# Fitting a minibinder to an HTH hxlR-type domain

The surface this binder covers is rich in arginine, with a few nonpolar footholds: a phenylalanine on one helix and a loop of valine and prolines. It belongs to an HTH hxlR-type domain-containing protein, and the 78-residue minibinder meets it mainly through its third helix.

Target sequence: MKNKHYQDIPGCPVEVTLDLIDGRWKGVVLHQLLANDFLRFNELQRRLPGISQRLLTKQLRDLEAAGLVSRTVYAEVPPRVEYRLTDEGQSLQPVIEALSAWGRGRISRQQQESALT

Starting binder: SEMKEARKIMIGYGNELKAIKRDDPKALRKLFRKFRKAYRKYMKKSKSKAVKAFAESFSDYMNDQIGDFLDDDDLEDD

Backbone model:
């Protein structure tokens, strides 16, 4: 049987998911869009303290290129731009919710440890 | 009125954007820097919620159109 590297097949399916949502920002952008029907750029930026305009643009373009986020431009003055999840983006909901649940558990353990000291 | 002035200024930046070819990132970055000065002025100084909402809608549009052409220096200025 040929080595997976010869066919560029990932060695672990988790790698496929991580390649799509890696870093601190893609997962949290998806989380915001799961919680809202759509968001505009400045609203996303306000919900993600510390993200720059260039960095948020990069995340949105990457997620759009991956087929997880769609961008709609409405003809008005000024043109209104909205970002929302595609069907495939919505299908990540259990993954993002699991990441969030684990993170909440870790925060709770750290807070209980601080209260004991 | 303040809304009339804001519309004229912001629509003017929209018209400048339409005139710039997308293969000229220096022109796009220069336009964005001018726009951001006006945007920050309205967000800081205006008492009108309507003027701020209008400026924010233009900011959404400008970020969508120009964001790929911003360099790292623009990130540090924020």
């Amino acid at each position: 049987m040929k080595n997976k590297h010869y066919q560029d097949i990932p060695g672990c399916p988790v790698e496929v998911t991580l390649d799509l949502i890696d870093g601190r920002w893609k997962g949290v952008v998806l989380h915001q869009l799961l919680a809202n029907d759509f968001l505009r750029f400045n609203e996303l930026q306000r919900r993600l303290p510390g993200i720059s305009q260039r960095l948020l643009t990069k995340q949105l373009r990457d997620l759009e290129a991956a087929g997880l986020v769609s961008r709609t431009v409405y003809a008005e003055v000024p043109p209104r731009v909205e970002y929302r999840l595609t069907d495939e983006g919505q299908s990540l909901q259990p993954v993002i919710e699991a990441l969030s649940a684990w993170g909440r558990g870790r925060i709770s353990r750290q807070q209980q440890e601080s209260a004991l000291t | 009125s303040e809304m009339k002035e804001a519309r004229k200024i912001m629509i003017g930046y929209g018209n400048e954007l339409k005139a710039i070819k997308r293969d000229d990132p220096k022109a796009l970055r220069k336009l964005f820097r001018k726009f951001r000065k006006a945007y920050r002025k309205y967000m800081k100084k205006s008492k009108s919620k309507a003027v701020k909402a209008f400026a924010e809608s233009f900011s959404d549009y400008m970020n969508d159109q120009i964001g790929d052409f911003l360099d790292d220096d623009d990130l540090e200025d924020d």

All structures and effects on binding here are a computational model's best guesses, not measurements. Each mutant is made from, and compared with, the parent sequence, meaning the best binder so far.

## Ser59 to Asp and Asn63 to Leu

On the binder's third helix, Ser59 and Asn63 both hydrogen-bond to target Asn42, and Asn63 also rests against target Phe41 and Gln53. Is predicted binding weaker or stronger with Asp59 and Leu63?

Neither, so the parent sequence stays. Asp59 keeps its hydrogen bond, while Leu63 keeps only the packing. Elsewhere, contacts with the target's proline loop rearrange and polar links to its Arg54 disappear. The substitutions could each be neutral, or could cancel out.

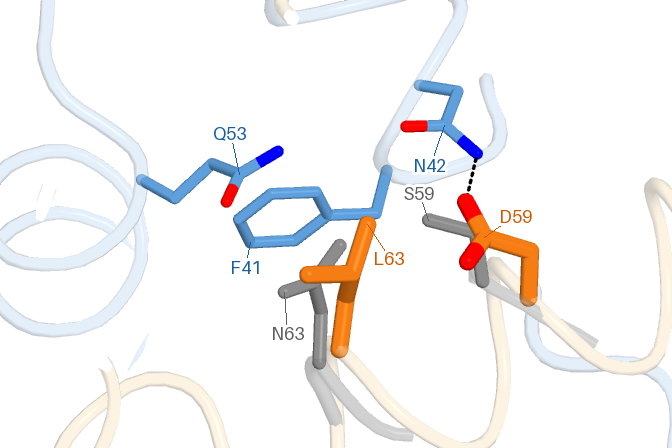
Ser59 to Asp and Asn63 to Leu, with old side chains in gray, new ones in orange, and target Phe41, Asn42 and Gln53 in blue. Each close-up shows one of several predicted models, with close polar atoms joined by dashes; the text follows the consensus of the predictions, so the two can differ.

## Asp23 to Ser

Binder Asp23 sits in a loop with no lasting target contact. What's the verdict on serine here?

Neutral: predicted binding is about the same, and the substitution is not kept. Serine finds no partner either, probably because it lies too far from the interface.

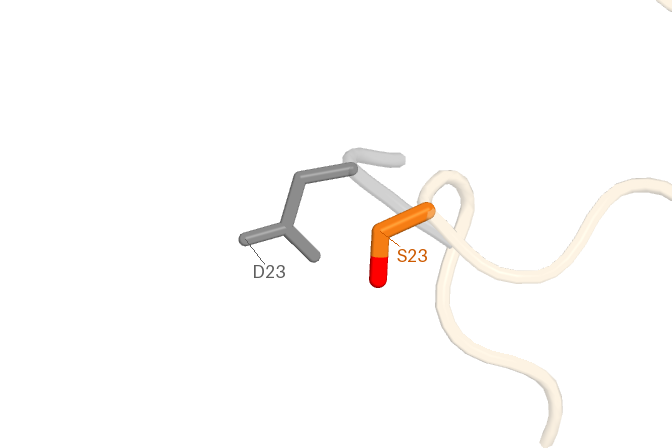
Asp23 to Ser, with no target residue near enough to draw.

## Ser57 to Trp

Ser57, on the binder's third helix, hydrogen-bonds to target Arg40 and lies against target Pro78. How does binding shift, if at all, with tryptophan?

It shifts sharply downward in the prediction, and the parent sequence stands. The mutant cannot be placed reliably on the target. A large ring probably cannot fit where the small hydroxyl sits.

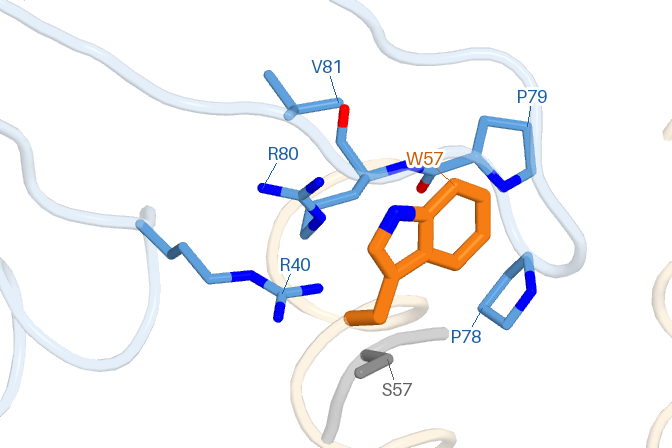
Ser57 to Trp laid onto the parent's pose, beside target Arg40, Pro78 and Pro79.

## Asp60 to Met

Asp60, midway along the same helix, forms a salt bridge with target Arg40 and hydrogen-bonds to the backbone of target Phe41 and Asn42, as well as the Asn42 side chain. Would methionine make a stronger or a weaker candidate?

Weaker, the model suggests, so aspartate stays. No dependable binding arrangement emerges, likely because methionine can replace neither the charge nor the hydrogen bonds.

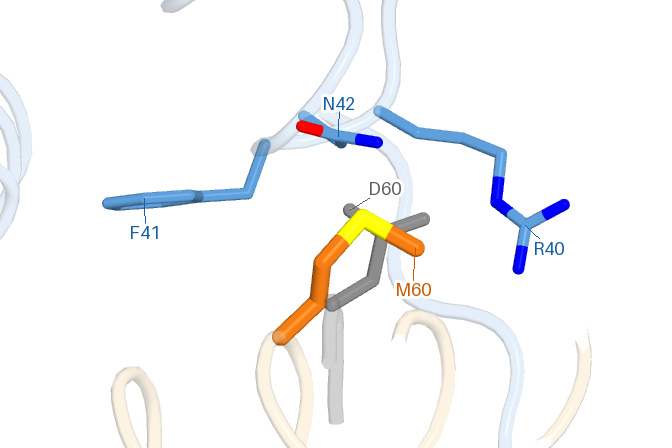
Asp60 to Met, with target Arg40, Phe41 and Asn42.

## Asp60 to Lys

The same binder aspartate, paired with target Arg40, now becomes lysine. Does this tighten or loosen the modelled complex?

It loosens it greatly, and the mutant is dropped. Its placement is uncertain, but a positive charge would presumably repel Arg40, and lysine cannot accept hydrogen bonds from the target backbone.

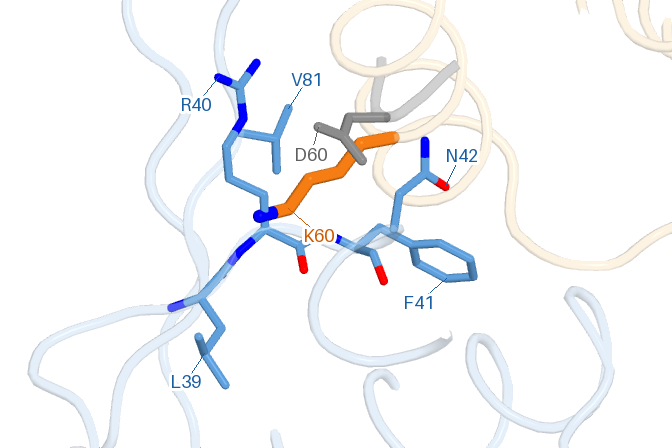
Asp60 to Lys laid onto the parent's pose, near target Arg40, Phe41 and Asn42.

## Phe58 to Trp and Leu75 to Asp

Phe58, on the binder's third helix, leans on target Pro78, while Leu75, in the binder's tail, leans on target Arg54. Is the binder weaker or stronger with Trp58 and Asp75?

Much stronger, by prediction, and this mutant becomes the parent sequence. Trp58 still covers Pro78, and Asp75 touches target Gln53 and hydrogen-bonds to its backbone, though binder Asp60 loses a hydrogen bond to target Asn42. A broader ring may suit the proline, and an acid the positive surroundings, but this pair alone cannot divide the credit.

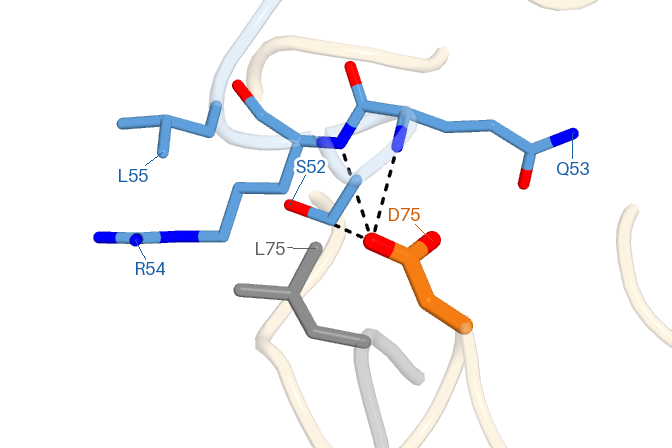
Leu75 to Asp, with target Ser52, Gln53, Arg54 and Leu55.

## Ser59 to Thr and Asp64 to Phe

Binder Ser59 hydrogen-bonds to target Asn42. Further along the helix, Asp64 forms salt bridges with the target's Arg61 and Arg71, hydrogen-bonds to its Tyr83 and touches its Val81. What's the verdict on Thr59 with Phe64?

Very unfavourable, with far weaker predicted binding, so neither is kept. The model finds no convincing way to dock this mutant. Losing the aspartate's polar network is the likelier cause, although threonine may contribute.

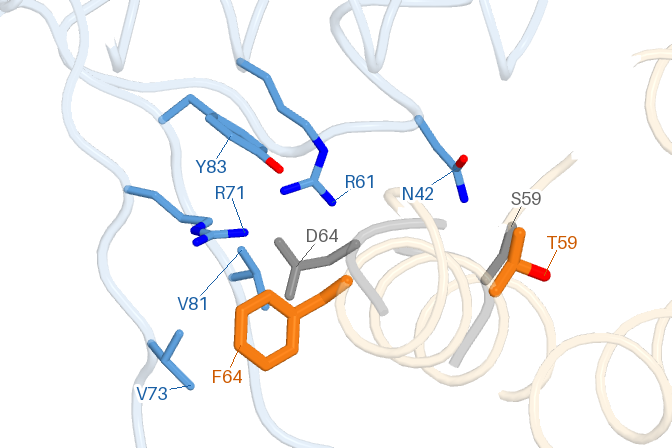
Ser59 to Thr and Asp64 to Phe, with target Asn42, Arg61, Arg71 and Tyr83.

## Asn63 to Leu

Binder Asn63 lies against target Phe41 and Gln53 and hydrogen-bonds to target Asn42. How does binding shift, if at all, with leucine alone?

Predicted binding shifts upward, and Leu63 joins the parent sequence. It keeps the packing and gives up the hydrogen bond, while binder Asp60 regains its own to Asn42. Leucine is plausibly a better neighbour for an aromatic ring. Earlier, Asp59 or the different parent may have masked this benefit.

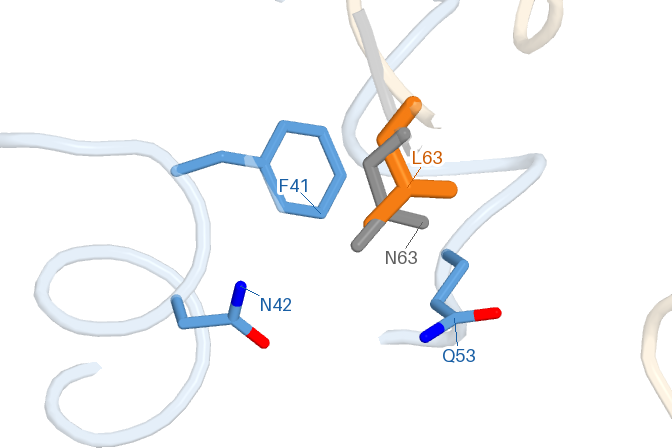
Asn63 to Leu, with target Phe41, Asn42 and Gln53.

## Tyr39 to Asn and Asp60 to Tyr

Tyr39, on the binder's second helix, only grazes target Asn42, whereas binder Asp60 hydrogen-bonds to that residue's backbone and side chain. Would Asn39 with Tyr60 be a stronger or a weaker candidate?

Far weaker, the prediction suggests, and both are discarded. No trustworthy complex emerges. The effects cannot be separated, but the result fits the other losses of Asp60.

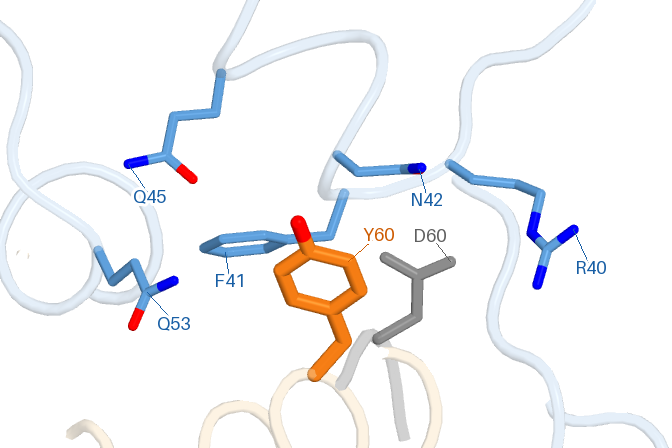
Asp60 to Tyr, with target Arg40, Phe41 and Asn42.

## Ile11 to Val

Ile11, on the binder's first helix, touches target Val77. Does shortening it to valine tighten or loosen the modelled complex?

Neither, and the parent sequence is retained. Val11 has no lasting contact, while binder Phe32 settles against target Gln53. The Val77 contact seems minor or easily offset.

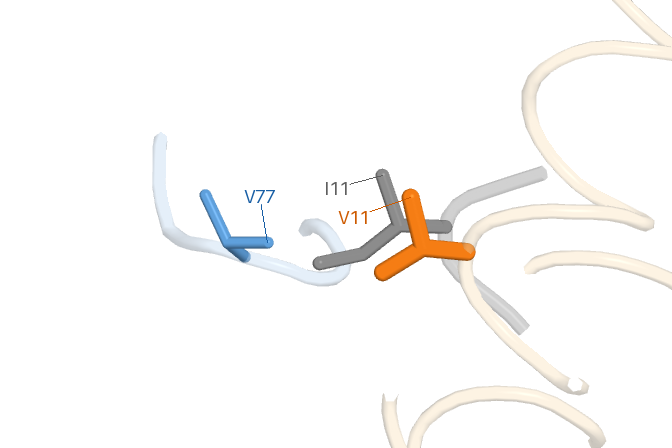
Ile11 to Val, with target Val77.

## Gly67 to Ser

Gly67, on the binder's third helix, just brushes target Thr57. Is binding weaker or stronger with serine?

Much weaker in the model, so glycine stays. Serine presses on Thr57 and hydrogen-bonds to target Arg61, but binder Asp68 loses its packing against Arg61, as does binder Asp75 against target Ser52. Perhaps the helix lies so close here that even a small side chain disturbs its neighbours. New contacts need not mean a better fit.

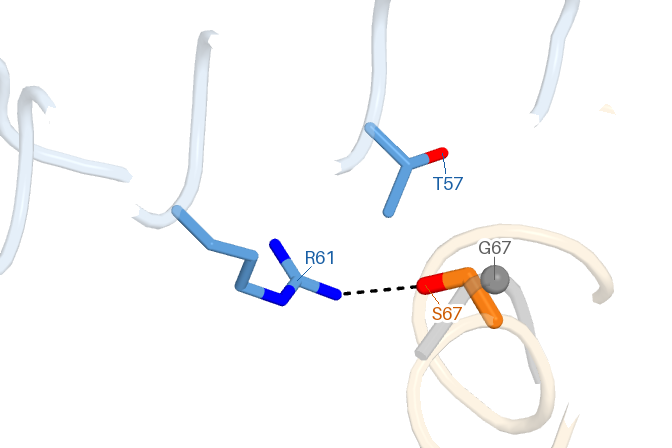
Gly67 to Ser, with target Thr57 and Arg61.

## Leu70 to Met

Leu70, at the start of the binder's tail, rests on target Arg54. What's the verdict on methionine?

Unfavourable, with weaker predicted binding, and leucine is retained. Met70 reaches both target Gln53 and Arg54, while binder Asp75 slips off target Ser52. Holding a more flexible side chain in place may cost more than the added contact returns.

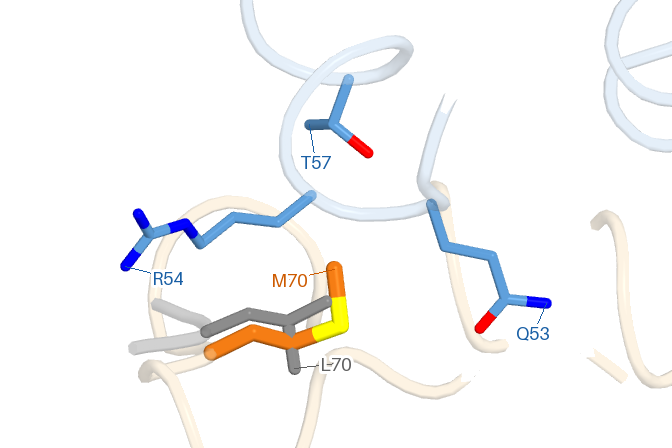
Leu70 to Met, with target Gln53, Arg54 and Thr57.

## Asp75 to Leu

In the current parent sequence, Asp75 touches target Ser52 and forms a salt bridge with target Arg54. How does binding shift, if at all, when the original leucine returns?

Computed binding shifts downward, so Asp75 remains. Leucine only skims those two residues. This reversal suggests that the acid supplied at least part of the gain seen alongside Trp58.

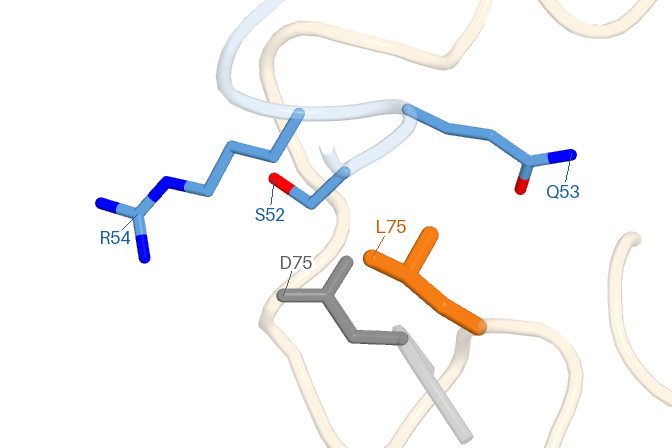
Asp75 to Leu, with the old binder laid onto the new pose beside target Ser52, Gln53 and Arg54.

## Phe54 to Ile and Leu63 to Phe

On the binder's third helix, Phe54 meets target Pro78, and Leu63 meets target Phe41 and Gln53. Would Ile54 with Phe63 be a stronger or a weaker candidate?

Far weaker, according to the model, and neither is carried forward. Ile54 loses steady contact while Phe63 keeps the same partners. Binder Tyr61 gains contact with Pro78, and binder Asp75 a hydrogen bond to target Ser52. Losing the ring at 54, crowding at 63, or both could be responsible.

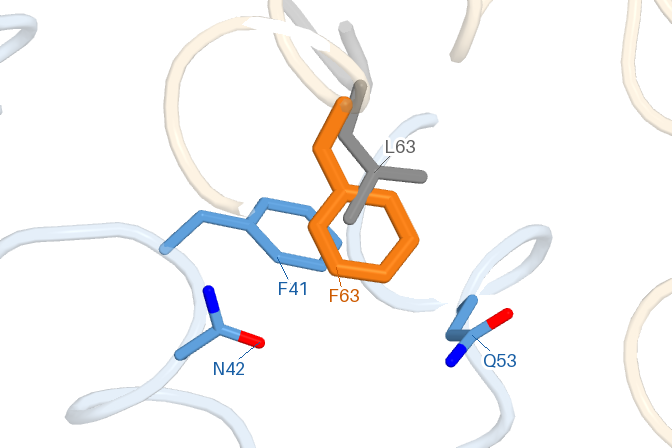
Leu63 to Phe, with target Phe41, Asn42 and Gln53.

## Asp75 to Phe

Binder Asp75, beside target Ser52 and paired with target Arg54, now becomes phenylalanine. Does this tighten or loosen the modelled complex?

It loosens it, leaving the parent sequence in place. The ring lies against target Gln53 and Arg54, and several third-helix contacts rearrange, but the salt bridge is gone. As with leucine, a nonpolar side chain seems a poor exchange for the charge.

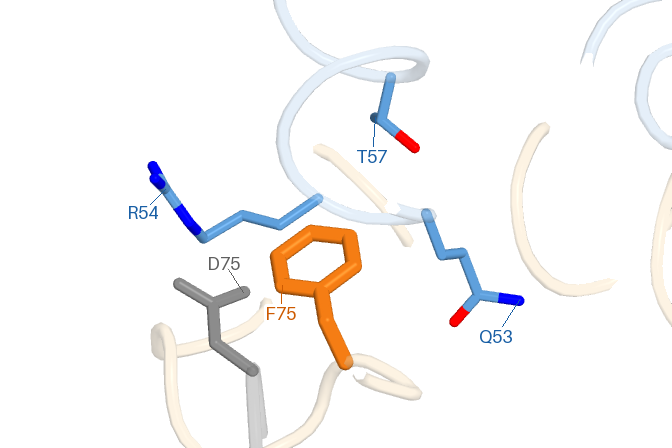
Asp75 to Phe, with the old binder laid onto the new pose beside target Gln53, Arg54 and Thr57.

## Phe32 to Asn

Phe32, on the binder's second helix, makes only glancing contact with target Gln53. Is the binder weaker or stronger with asparagine?

Weaker, as modelled, so phenylalanine stays. Asn32 has no stable target contact, and binder Asp72 loses its salt bridge to target Arg54, despite gains along the third helix. Phe32 may help support the binder's fold or position its tail.

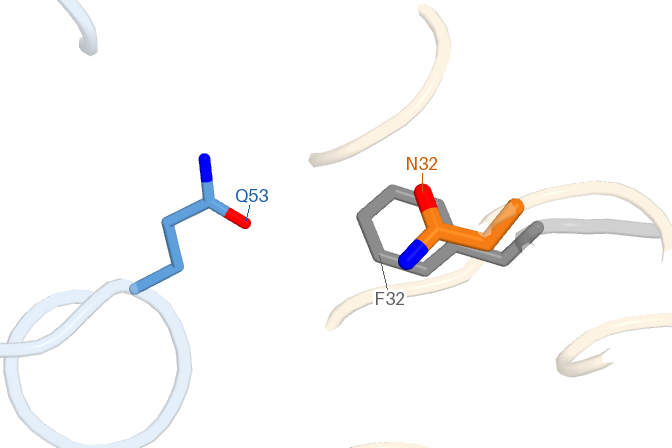
Phe32 to Asn, with target Gln53.

## Phe69 to Val

Phe69 ends the binder's third helix and has no persistent target contact. What's the verdict on valine?

Favourable: predicted binding improves, and Val69 enters the parent sequence. Valine makes no steady contact either, though binder Tyr61 now touches target Pro78. The contacts do not clearly explain the gain.

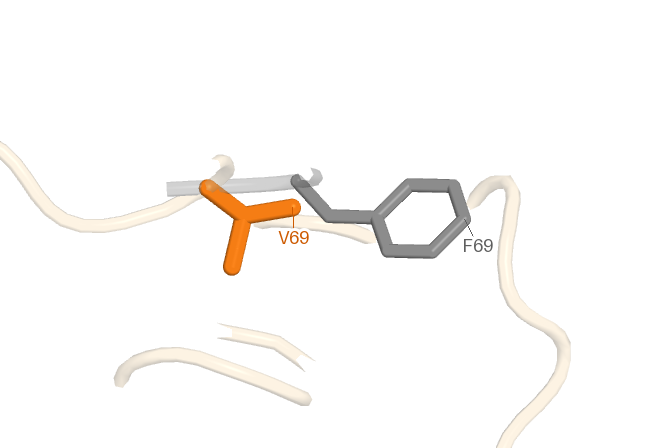
Phe69 to Val, with no target residue near enough to draw.

## The resulting binder

The best design overall carries Phe58 to Trp, Asn63 to Leu, Phe69 to Val and Leu75 to Asp. It is predicted to bind far better than the starting binder, with a confidently modelled interface.

Final binder: SEMKEARKIMIGYGNELKAIKRDDPKALRKLFRKFRKAYRKYMKKSKSKAVKAFAESWSDYMLDQIGDVLDDDDDEDD

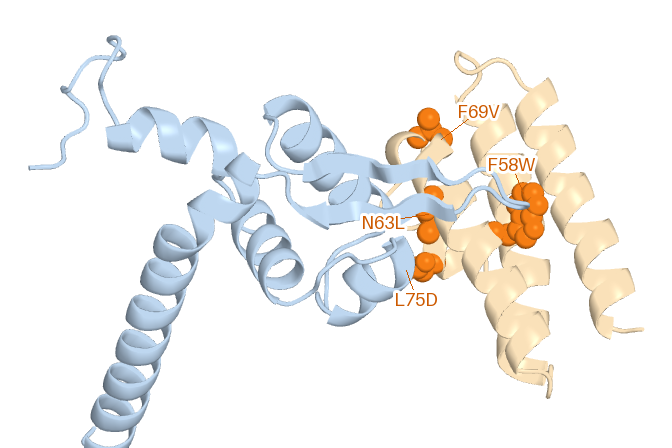
The whole final complex, with the target in pale blue, the binder in pale orange, and side chains that differ from the start as orange spheres.

## What this target wants

The predictions favour a helix that presents acids to the target's arginines. Binder Asp60 engages target Arg40 and Asn42, binder Asp64 engages target Arg71 and Tyr83, and binder Glu56 and Asp68 pair with target Arg46 and Arg61, respectively. They also favour an acidic tail near target Arg54. Aspartate beats leucine and phenylalanine at binder position 75, although Asp72 holds that salt bridge in the final model.

Nonpolar side chains are favoured at the footholds: binder Leu63 against target Phe41, and the rings of binder Phe54, Trp58 and Tyr61 around target Pro78 and Pro79. In supporting positions, the model prefers the binder's Phe32, Val69 and Leu70.

The predictions argue against replacing binder Asp60, putting a bulky residue at Ser57, or enlarging Gly67 even to serine. Replacing binder Asp64 or Phe54, or enlarging Leu63, also looks risky, though each was tried only alongside another substitution.